# Minibinder design against a Clostridium saccharobutylicum PadR-like regulator

The target is a PadR-like family transcriptional regulator from Clostridium saccharobutylicum.

Target sequence: MTQIEIILLALLYDKDCHGYEFEQIIEKEKMRMWTHIGFSSIYNALNKLEHCDYIVSRLEKGNGSSSKRVYSIKDESKKIVKENIKKMISEYKSNPNDFKIGFIFSYLLSKDELTEALTKHKESLIERKENLNNEQLNVVRSEERKALFERTIAFLETDILWLDKCIKQNSNINYK

Starting minibinder: MEEEAKNFMKILKYQGDENYKYMKHMAAKRLLKRLGLEDLDSKEFGDSLSDEEFFQLVKKFIKEDNQ

The predicted pose of the binder on its target:
């Protein structure tokens, strides 16, 4: 399932939408900052989601004699939306765009689901930081490579601290 | 690609008249921006596009987005 397909399903989770309404929401929410959405992307994705039976549609009257197609998510597809959002949040990738998209829609998850996904992501960052520390000890031959390892580790440490803050705020158990 | 653009036009007509008109306006907006003519009304320019002119823009923009 592509990023645009997950975005469209998430937008339909609580509300029916017609075709150009998706474009308006995507522009308003600046989603093109995190994912490539070309000229035909929304309508091609809507067509695929309907063909795969994730969504249904109906033709409604617009103004005057005009018409517009309105889409609704099927109830059985809501579980798939949440599973994809959890996956986007929990998986570490070098390209952070999946995490950002998933986090934007994290309000669709329960507190426990979100805490679990964020914890998995943090554990992956900790493991990566430990692996980089071990590589630095074994193979560093240049000041430039040492500097790049140190930079990467510093960013991972910052991300881990931010994830800890999010987990604490979400859990309410250790809210300080 | 011509086949991808033809399929998109079919999908767009399936959406209804309001979506067809909206996408003509969006194509016009993108063209005017490219030409440095953003002061012109993209809705008026889009409404003036024939179906064939719109199809040619769709082909062009899908090709660009696939690069």
């Amino acid at each position: 399932m592509t990023q645009i397909e997950i975005i469209l399903l998430a937008l339909l989770y609580d509300k029916d939408c017609h075709g150009y309404e998706f474009e308006q929401i995507i522009e308003k929410e600046k989603m093109r900052m995190w994912t490539h959405i070309g000229f035909s992307s929304i309508y091609n994705a809507l067509n695929k989601l309907e063909h795969c039976d994730y969504i249904v549609s109906r033709l409604e009257k617009g103004n005057g004699s005009s018409s517009k197609r309105v889409y609704s998510i099927k109830d059985e597809s809501k579980k798939i939306v949440k599973e994809n959002i959890k996956k986007m949040i929990s998986e570490y990738k070098s390209n952070p765009n999946d995490f950002k998209i998933g986090f934007i829609f994290s309000y669709l998850l329960s507190k426990d689901e979100l805490t679990e996904a964020l914890t998995k992501h943090k554990e992956s960052l900790i493991e990566r930081k430990e692996n980089l520390n071990n590589e630095q000890l074994n193979v560093v031959r240049s000041e430039e490579r040492k500097a790049l390892f140190e930079r990467t580790i510093a960013f991972l440490e910052t991300d881990i601290l931010w994830l800890d803050k999010c987990i604490k705020q979400n859990s309410n158990i250790n809210y300080k | 690609m011509e086949e991808e653009a033809k399929n998109f036009m079919k999908i767009l007509k399936y959406q209804g008249d309001e979506n067809y008109k909206y996408m003509k306006h969006m194509a016009a907006k993108r063209l005017l921006k490219r030409l440095g003519l953003e002061d012109l009304d993209s809705k008026e320019f889009g409404d003036s596009l024939s179906d064939e002119e719109f199809f040619q823009l769709v082909k062009k923009f899908i090709k660009e987005d696939n690069q």

All structures and binding outcomes here are computed predictions, not laboratory measurements.

1. N19D/A27L changes the binder's second helix, where Asn19 touches target Gly19 and hydrogen-bonds to the backbone of target Tyr20, and Ala27 touches target Phe39. With these changes, engagement with the target will likely be enhanced, and the variant becomes the parent sequence, the best design so far. Asp19 keeps the old contacts and adds a hydrogen bond to target Tyr43, while Leu27 stays on Phe39. A carboxylate is a good acceptor for a tyrosine hydroxyl, which may explain the gain, though neither change is tested alone.

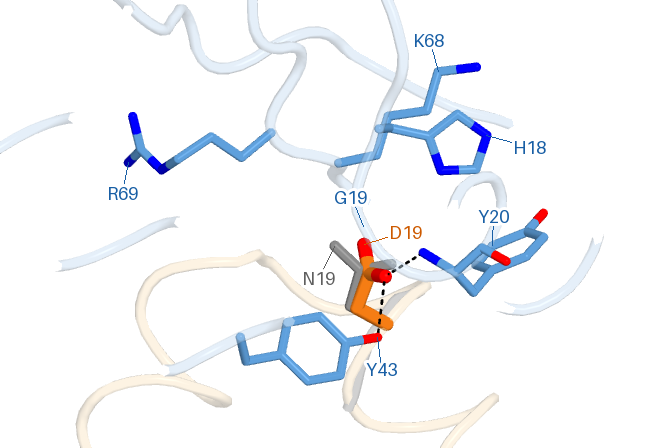
N19D near target Gly19, Tyr20 and Tyr43, with the old side chain gray, the new one orange and the target's residues blue. In every panel, a dashed line is a polar contact in that particular model; the text follows the consensus of the predictions, so the two can differ.

2. Q15N/D17E alters binder Gln15, which touches target Tyr43 and hydrogen-bonds to Tyr71 and the Arg69 backbone, and binder Asp17, which lies along target Ser66 and Ser67. Following these changes, the binder is predicted to bind more strongly, and the variant becomes the parent sequence. Asn15 keeps its bonds and also packs against Arg69, while the Glu17 side chain bonds to the Ser67 backbone. Either adjustment in length may improve the fit along this target strand.

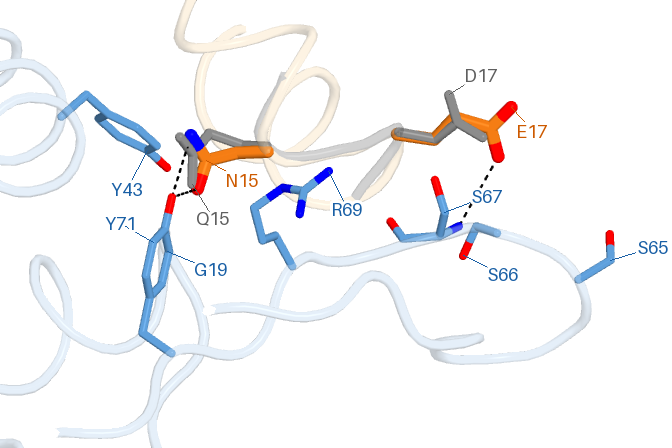
Q15N and D17E with target Tyr43, Ser66, Ser67, Arg69 and Tyr71.

3. Y22W/I62D replaces binder Tyr22, which rests on target Tyr20, Glu23 and Gln24, and Ile62 in the fourth helix, which touches target Phe39 and Ser40. The variant's affinity is estimated to be lower than that of the parent sequence, which stays. Trp22 keeps the same partners, and Asp62 gains hydrogen bonds to target His36, Phe39 and Ser40. However, Phe39 loses packing from binder positions 8 and 62, and the new bonds may not repay the cost of burying a charge there.

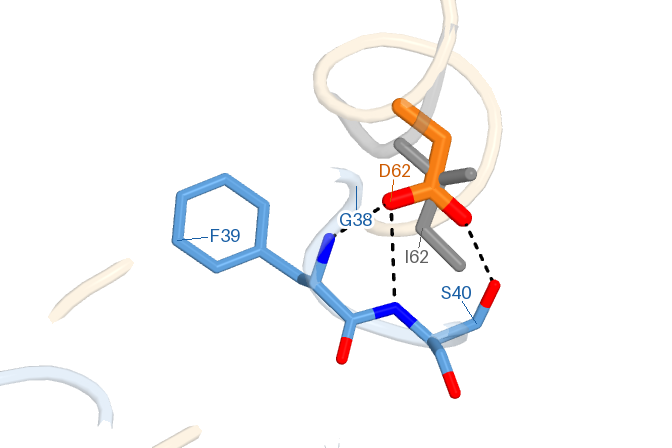
I62D near target Gly38, Phe39 and Ser40, with the old binder laid onto the new pose.

4. Y14K/R30K changes Tyr14 in the binder's first helix, which packs on target Glu50 and Arg69 and hydrogen-bonds to Glu50, and binder Arg30, which grazes target Phe39. Versus the parent sequence, this variant is probably a far weaker binder, and it is dropped. Lys14 bonds to target Asn47 and keeps a backbone bond to Arg69, while Lys30 makes no lasting contact. Losing the ring's packing and its bond to Glu50 is the likelier cause.

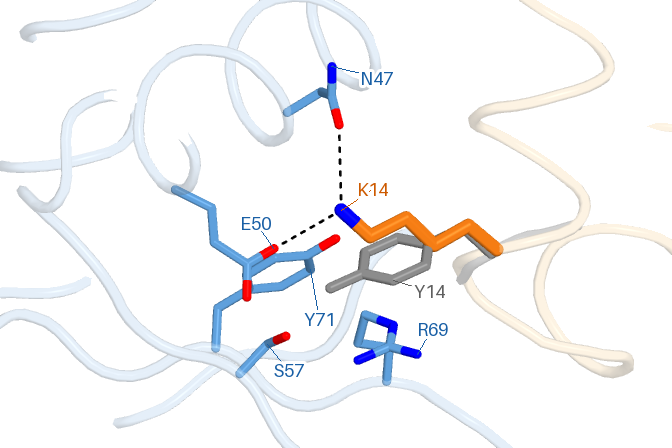
Y14K with target Asn47, Glu50 and Arg69.

5. F8M/F61L replaces binder Phe8, which lies on target Phe39, Ser40 and Tyr43, and binder Phe61, which also meets Phe39. If the binder takes on both changes, its engagement will likely be impaired, so the parent sequence stands. Leu61 still reaches Phe39, but Met8 does not. Aliphatic side chains may cover this aromatic patch less well than rings do.

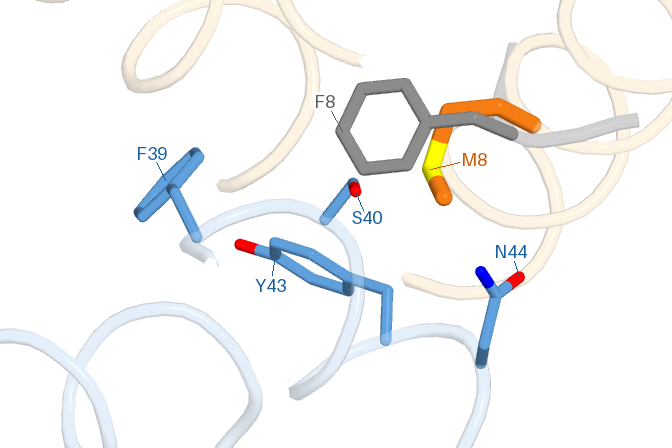
F8M with target Phe39, Ser40 and Tyr43.

6. F8L/Y22F again changes binder Phe8, on target Phe39, Ser40 and Tyr43, along with binder Tyr22, on target Tyr20, Glu23 and Gln24. The resulting binder is predicted to bind more weakly and is not kept. Leu8 retains all three partners, and Phe22 loses only Gln24. The contacts explain little, although both variants lacking a ring at position 8 fare worse.

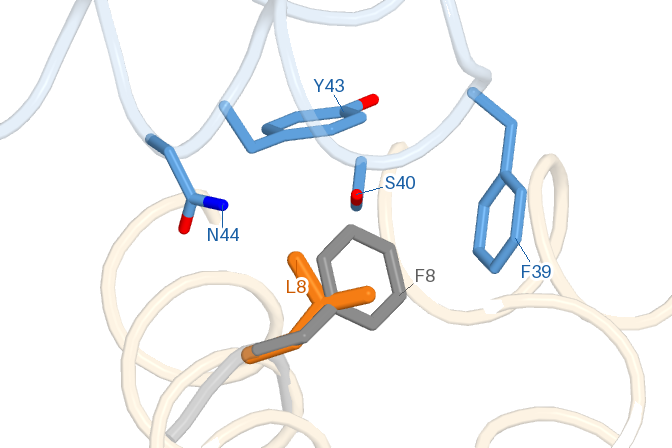
F8L with target Phe39, Ser40 and Tyr43.

7. D19Y/F61V replaces binder Asp19, bonded to target Tyr43 and the Tyr20 backbone, and binder Phe61, on target Phe39. The variant's affinity is estimated to be far below that of the parent sequence, and it is discarded. The model cannot place it reliably on the target, so its contacts are unknown. Tyrosine may crowd the aspartate's site, and valine may leave a gap beside Phe39.

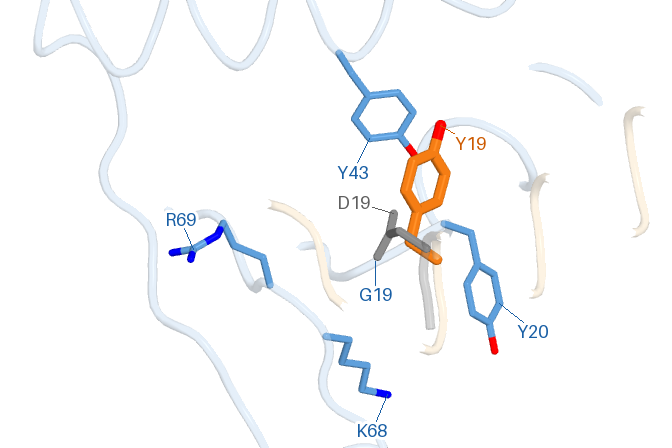
D19Y with target Gly19, Tyr20 and Tyr43.

8. I11P/L12Y alters binder Ile11, which touches target Tyr43, Asn44 and Asn47, and binder Leu12, which also touches Tyr43. Against the parent sequence, this is probably a much weaker binder, and it is set aside. Again, no dependable binding arrangement emerges. Proline lacks the backbone hydrogen-bond donor a helix needs and may distort the first helix, while tyrosine may be too bulky at position 12.

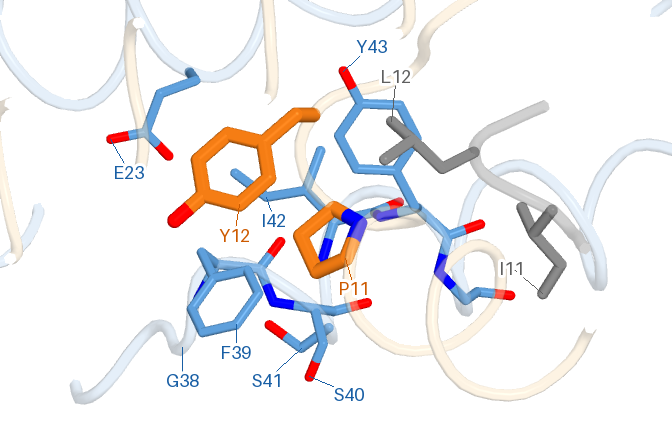
I11P and L12Y near target Phe39, Tyr43 and Asn44, with the variant laid onto the earlier design's pose.

9. N15Q/M23Y changes binder Asn15, against target Tyr43, Arg69 and Tyr71, and binder Met23, against target Phe39 and Tyr43. With this pair, engagement will likely be severely impaired, and the parent sequence remains. Gln15 gives up its packing on Arg69, and binder Glu17 and Glu18 lose bonds to target Ser67 and Ser66, respectively. Tyr23 keeps methionine's partners, but a rigid ring may fit between them less well than a flexible chain.

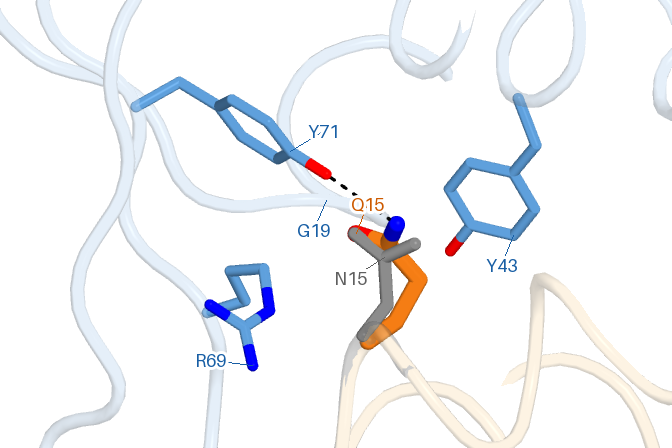
N15Q with target Tyr43, Arg69 and Tyr71.

10. N15V/D19W replaces two polar binder residues: Asn15, bonded to target Arg69 and Tyr71, and Asp19, bonded to target Tyr20 and Tyr43. Following these changes, the binder is expected to bind far more weakly, and neither is adopted. Val15 keeps only the backbone bond to Arg69. Trp19 reaches target Ile42 and Leu46 and still bonds to Tyr43, but loses the Tyr20 bond. Extra hydrophobic contact apparently cannot replace the well-placed polar groups.

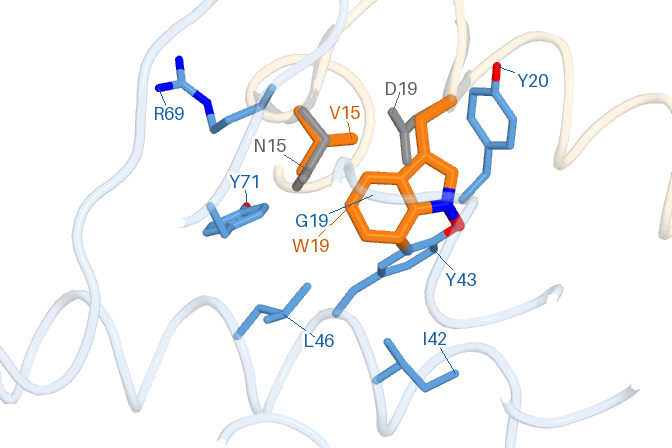
D19W and N15V with target Tyr20, Ile42, Tyr43, Leu46, Arg69 and Tyr71.

11. Y14R/E18P changes binder Tyr14, on target Glu50 and Arg69, and binder Glu18, which hydrogen-bonds to target Tyr20, Asn63, Ser66 and Ser67. The variant's affinity is estimated to be lower than that of the parent sequence, so it is not carried forward. Arg14 forms a salt bridge with Glu50 but sits close to the like-charged Arg69. Pro18 makes none of glutamate's hydrogen bonds, and neighboring Glu17 loses its bonds to Ser67. Both the repulsion and the broken backbone pairing could contribute.

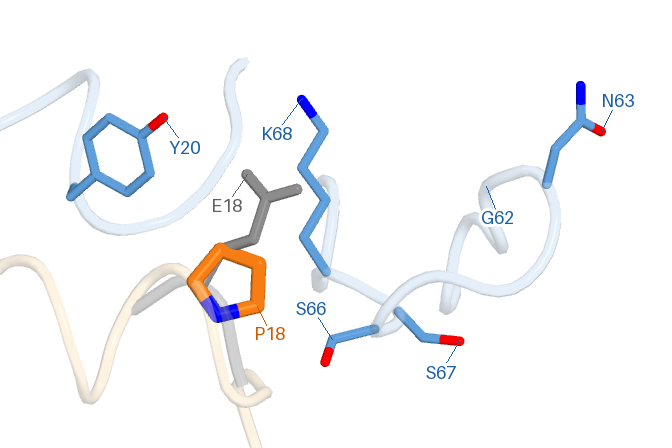
E18P with target Tyr20, Asn63, Ser66, Ser67 and Lys68.

12. I11V/Y14V shortens binder Ile11, on target Tyr43, Asn44 and Asn47, and binder Tyr14, on target Glu50 and Arg69. Versus the parent sequence, the variant is probably far weaker at binding, and it is dropped. Val11 reaches only Tyr43, and Val14 retains just the backbone bond to Arg69. The valines seem too short to span this surface, and valine also favors helices less.

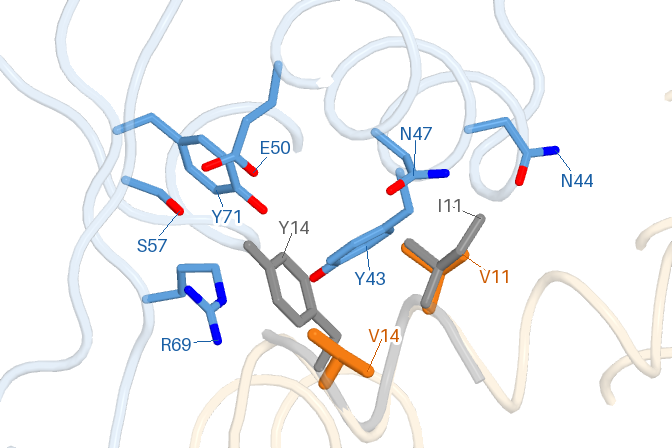
Y14V and I11V with target Tyr43, Asn44, Asn47, Glu50 and Arg69.

13. Y14R/N15Q changes binder Tyr14, on target Glu50 and Arg69, and Asn15, on target Tyr43, Arg69 and Tyr71. If the binder takes on these changes, its engagement will likely be impaired, so the parent sequence is retained. Arg14 again pairs with Glu50 beside the positive Arg69, and Gln15 stops packing on Arg69. A neutral ring probably suits a site between opposite charges better than a cation does.

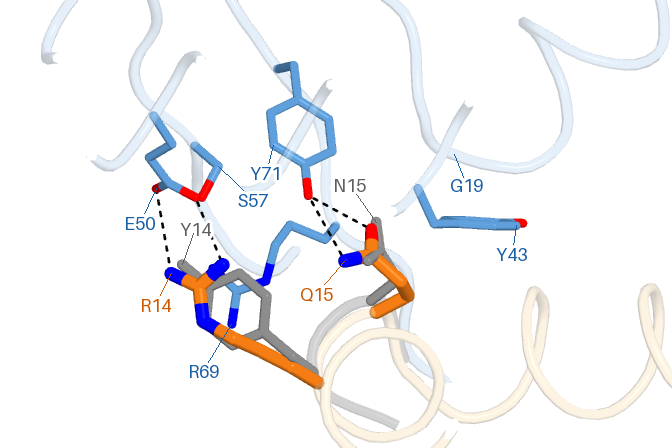
N15Q and Y14R with target Tyr43, Glu50, Arg69 and Tyr71.

14. N15Q/L27A restores two starting residues, replacing binder Asn15, on target Tyr43, Arg69 and Tyr71, and Leu27, on target Phe39. The binder is predicted to bind about as strongly as before, and the parent sequence stays. Gln15 keeps its hydrogen bonds, and Ala27 still touches Phe39. Unless the two changes offset each other, glutamine is tolerated, which points to M23Y and Y14R as the main liabilities in variants 9 and 13.

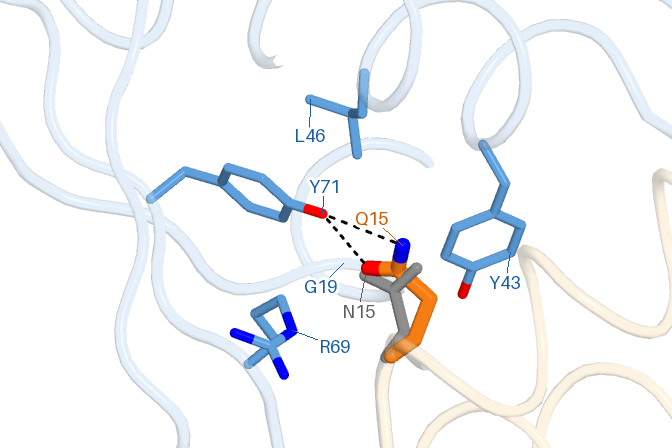
N15Q with target Tyr43, Arg69 and Tyr71.

15. G16Q/R30V changes binder Gly16, a loop residue that brushes target Leu59 and Ser67, and Arg30, which grazes target Phe39. The variant's estimated affinity falls below that of the parent sequence, and it is discarded. Val30 has no stable contact. Gln16 packs on target Leu59, Ser67 and Lys68 and bonds to Ser67, but binder Asn15 and Glu17 each lose a backbone bond. Glycine's flexibility may be what lets this turn follow the target strand.

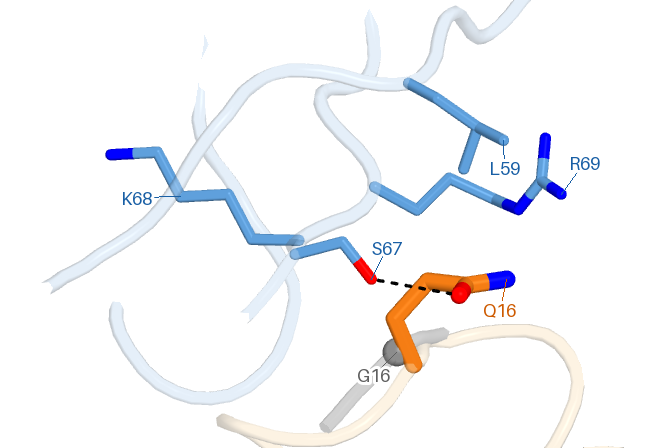
G16Q with target Leu59, Ser67 and Lys68.

16. Y22M/L27A replaces binder Tyr22, on target Tyr20, Glu23 and Gln24, and Leu27, on target Phe39. Versus the parent sequence, this variant is probably the stronger binder, and it becomes the new parent sequence. Met22 touches only Tyr20, and Ala27 stays on Phe39. Binder Met23 now reaches Tyr20 and binder Phe54 reaches Phe39, although Glu17 and Glu18 each lose a hydrogen bond. Smaller side chains may let the helices settle closer to the target. Since L27A brought no gain in variant 14, Met22 is the likelier contributor, though it is not isolated.

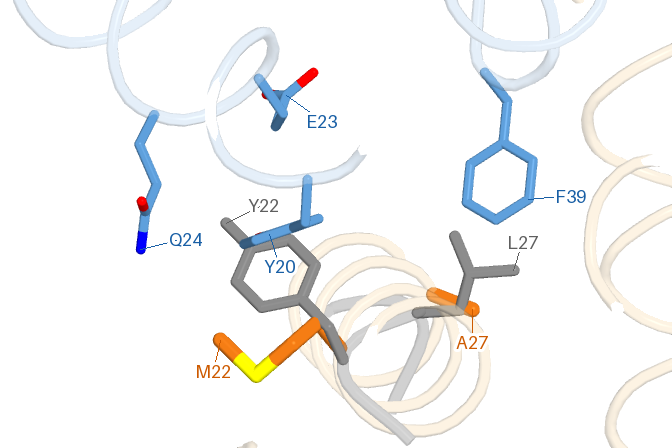
Y22M and L27A with target Tyr20, Glu23, Gln24 and Phe39.

17. E4L/M26Y changes binder Glu4, which has no regular contact with the target, and Met26, which touches target Glu23 and Phe39. With both changes, engagement will likely be preserved, and the parent sequence is kept. Leu4 likewise makes no lasting contact. Tyr26 adds packing on target Tyr20, while binder Phe54 leaves Phe39. Position 26 appears to have room for a ring without a clear benefit.

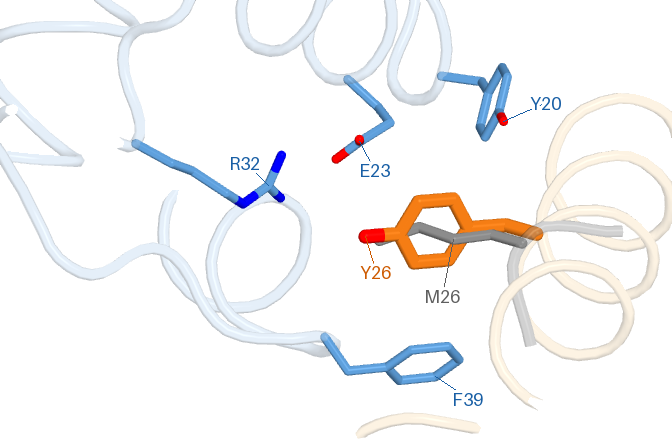
M26Y with target Tyr20, Glu23 and Phe39.

18. E17Q/I62L alters binder Glu17, whose backbone bonds to target Ser67, and Ile62, which touches target Ser40. Following these changes, the binder is expected to bind about as strongly as before, and the parent sequence stands. Gln17 keeps the backbone-to-backbone bond and touches target Ser66, while Leu62 only skims Ser40. The charge at position 17 seems dispensable, plausibly because the main chain does the work.

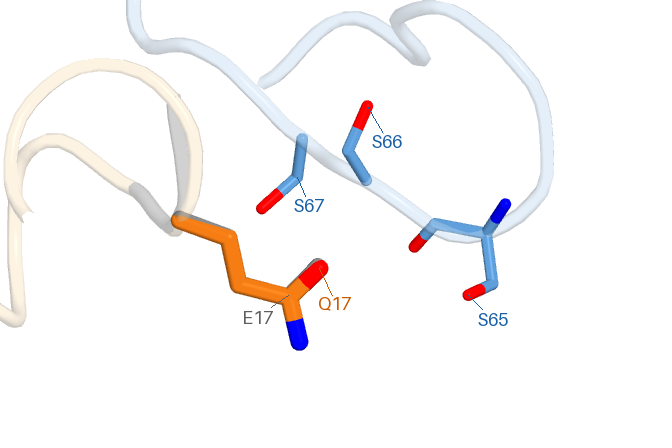
E17Q with target Ser65, Ser66 and Ser67.

The best design overall is variant 16, which carries Q15N/D17E/N19D/Y22M relative to the start and is back to alanine at position 27. It is predicted to bind far better than the starting design, with a confidently modelled interface.

Final sequence: MEEEAKNFMKILKYNGEEDYKMMKHMAAKRLLKRLGLEDLDSKEFGDSLSDEEFFQLVKKFIKEDNQ

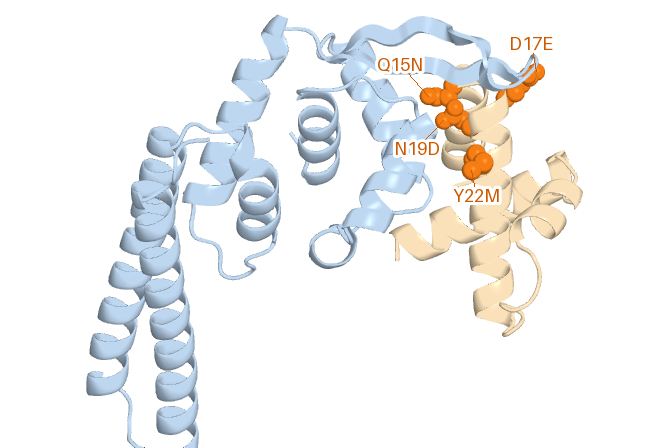
The final complex, with the target pale blue, the binder pale orange and side chains that differ from the start as orange spheres.

The predictions favor a binder that covers target Phe39 and Tyr43 with hydrophobic side chains: phenylalanine at binder positions 8 and 61, isoleucine at 11, leucine at 12 and methionine at 23. Methionine at 22 suits target Tyr20, while alanine suffices at 27 and isoleucine or leucine serves at 62. Because the changes came in pairs, these individual preferences are inferences.

Around that patch, the predictions favor precise polar contacts: binder Tyr14 against target Glu50 and Arg69, a side-chain amide at 15 for target Tyr71, and Asp19 bridging target Tyr43 and the Tyr20 backbone. The binder's backbone from 14 to 18, including Gly16, should stay free to pair with target Ser67 and Arg69. Changes to avoid are proline at 11 or 18, a cation or valine at 14, bulky rings at 19 or 23, and aspartate at 62. New contacts tend not to improve predicted binding when they displace this packing or backbone pairing.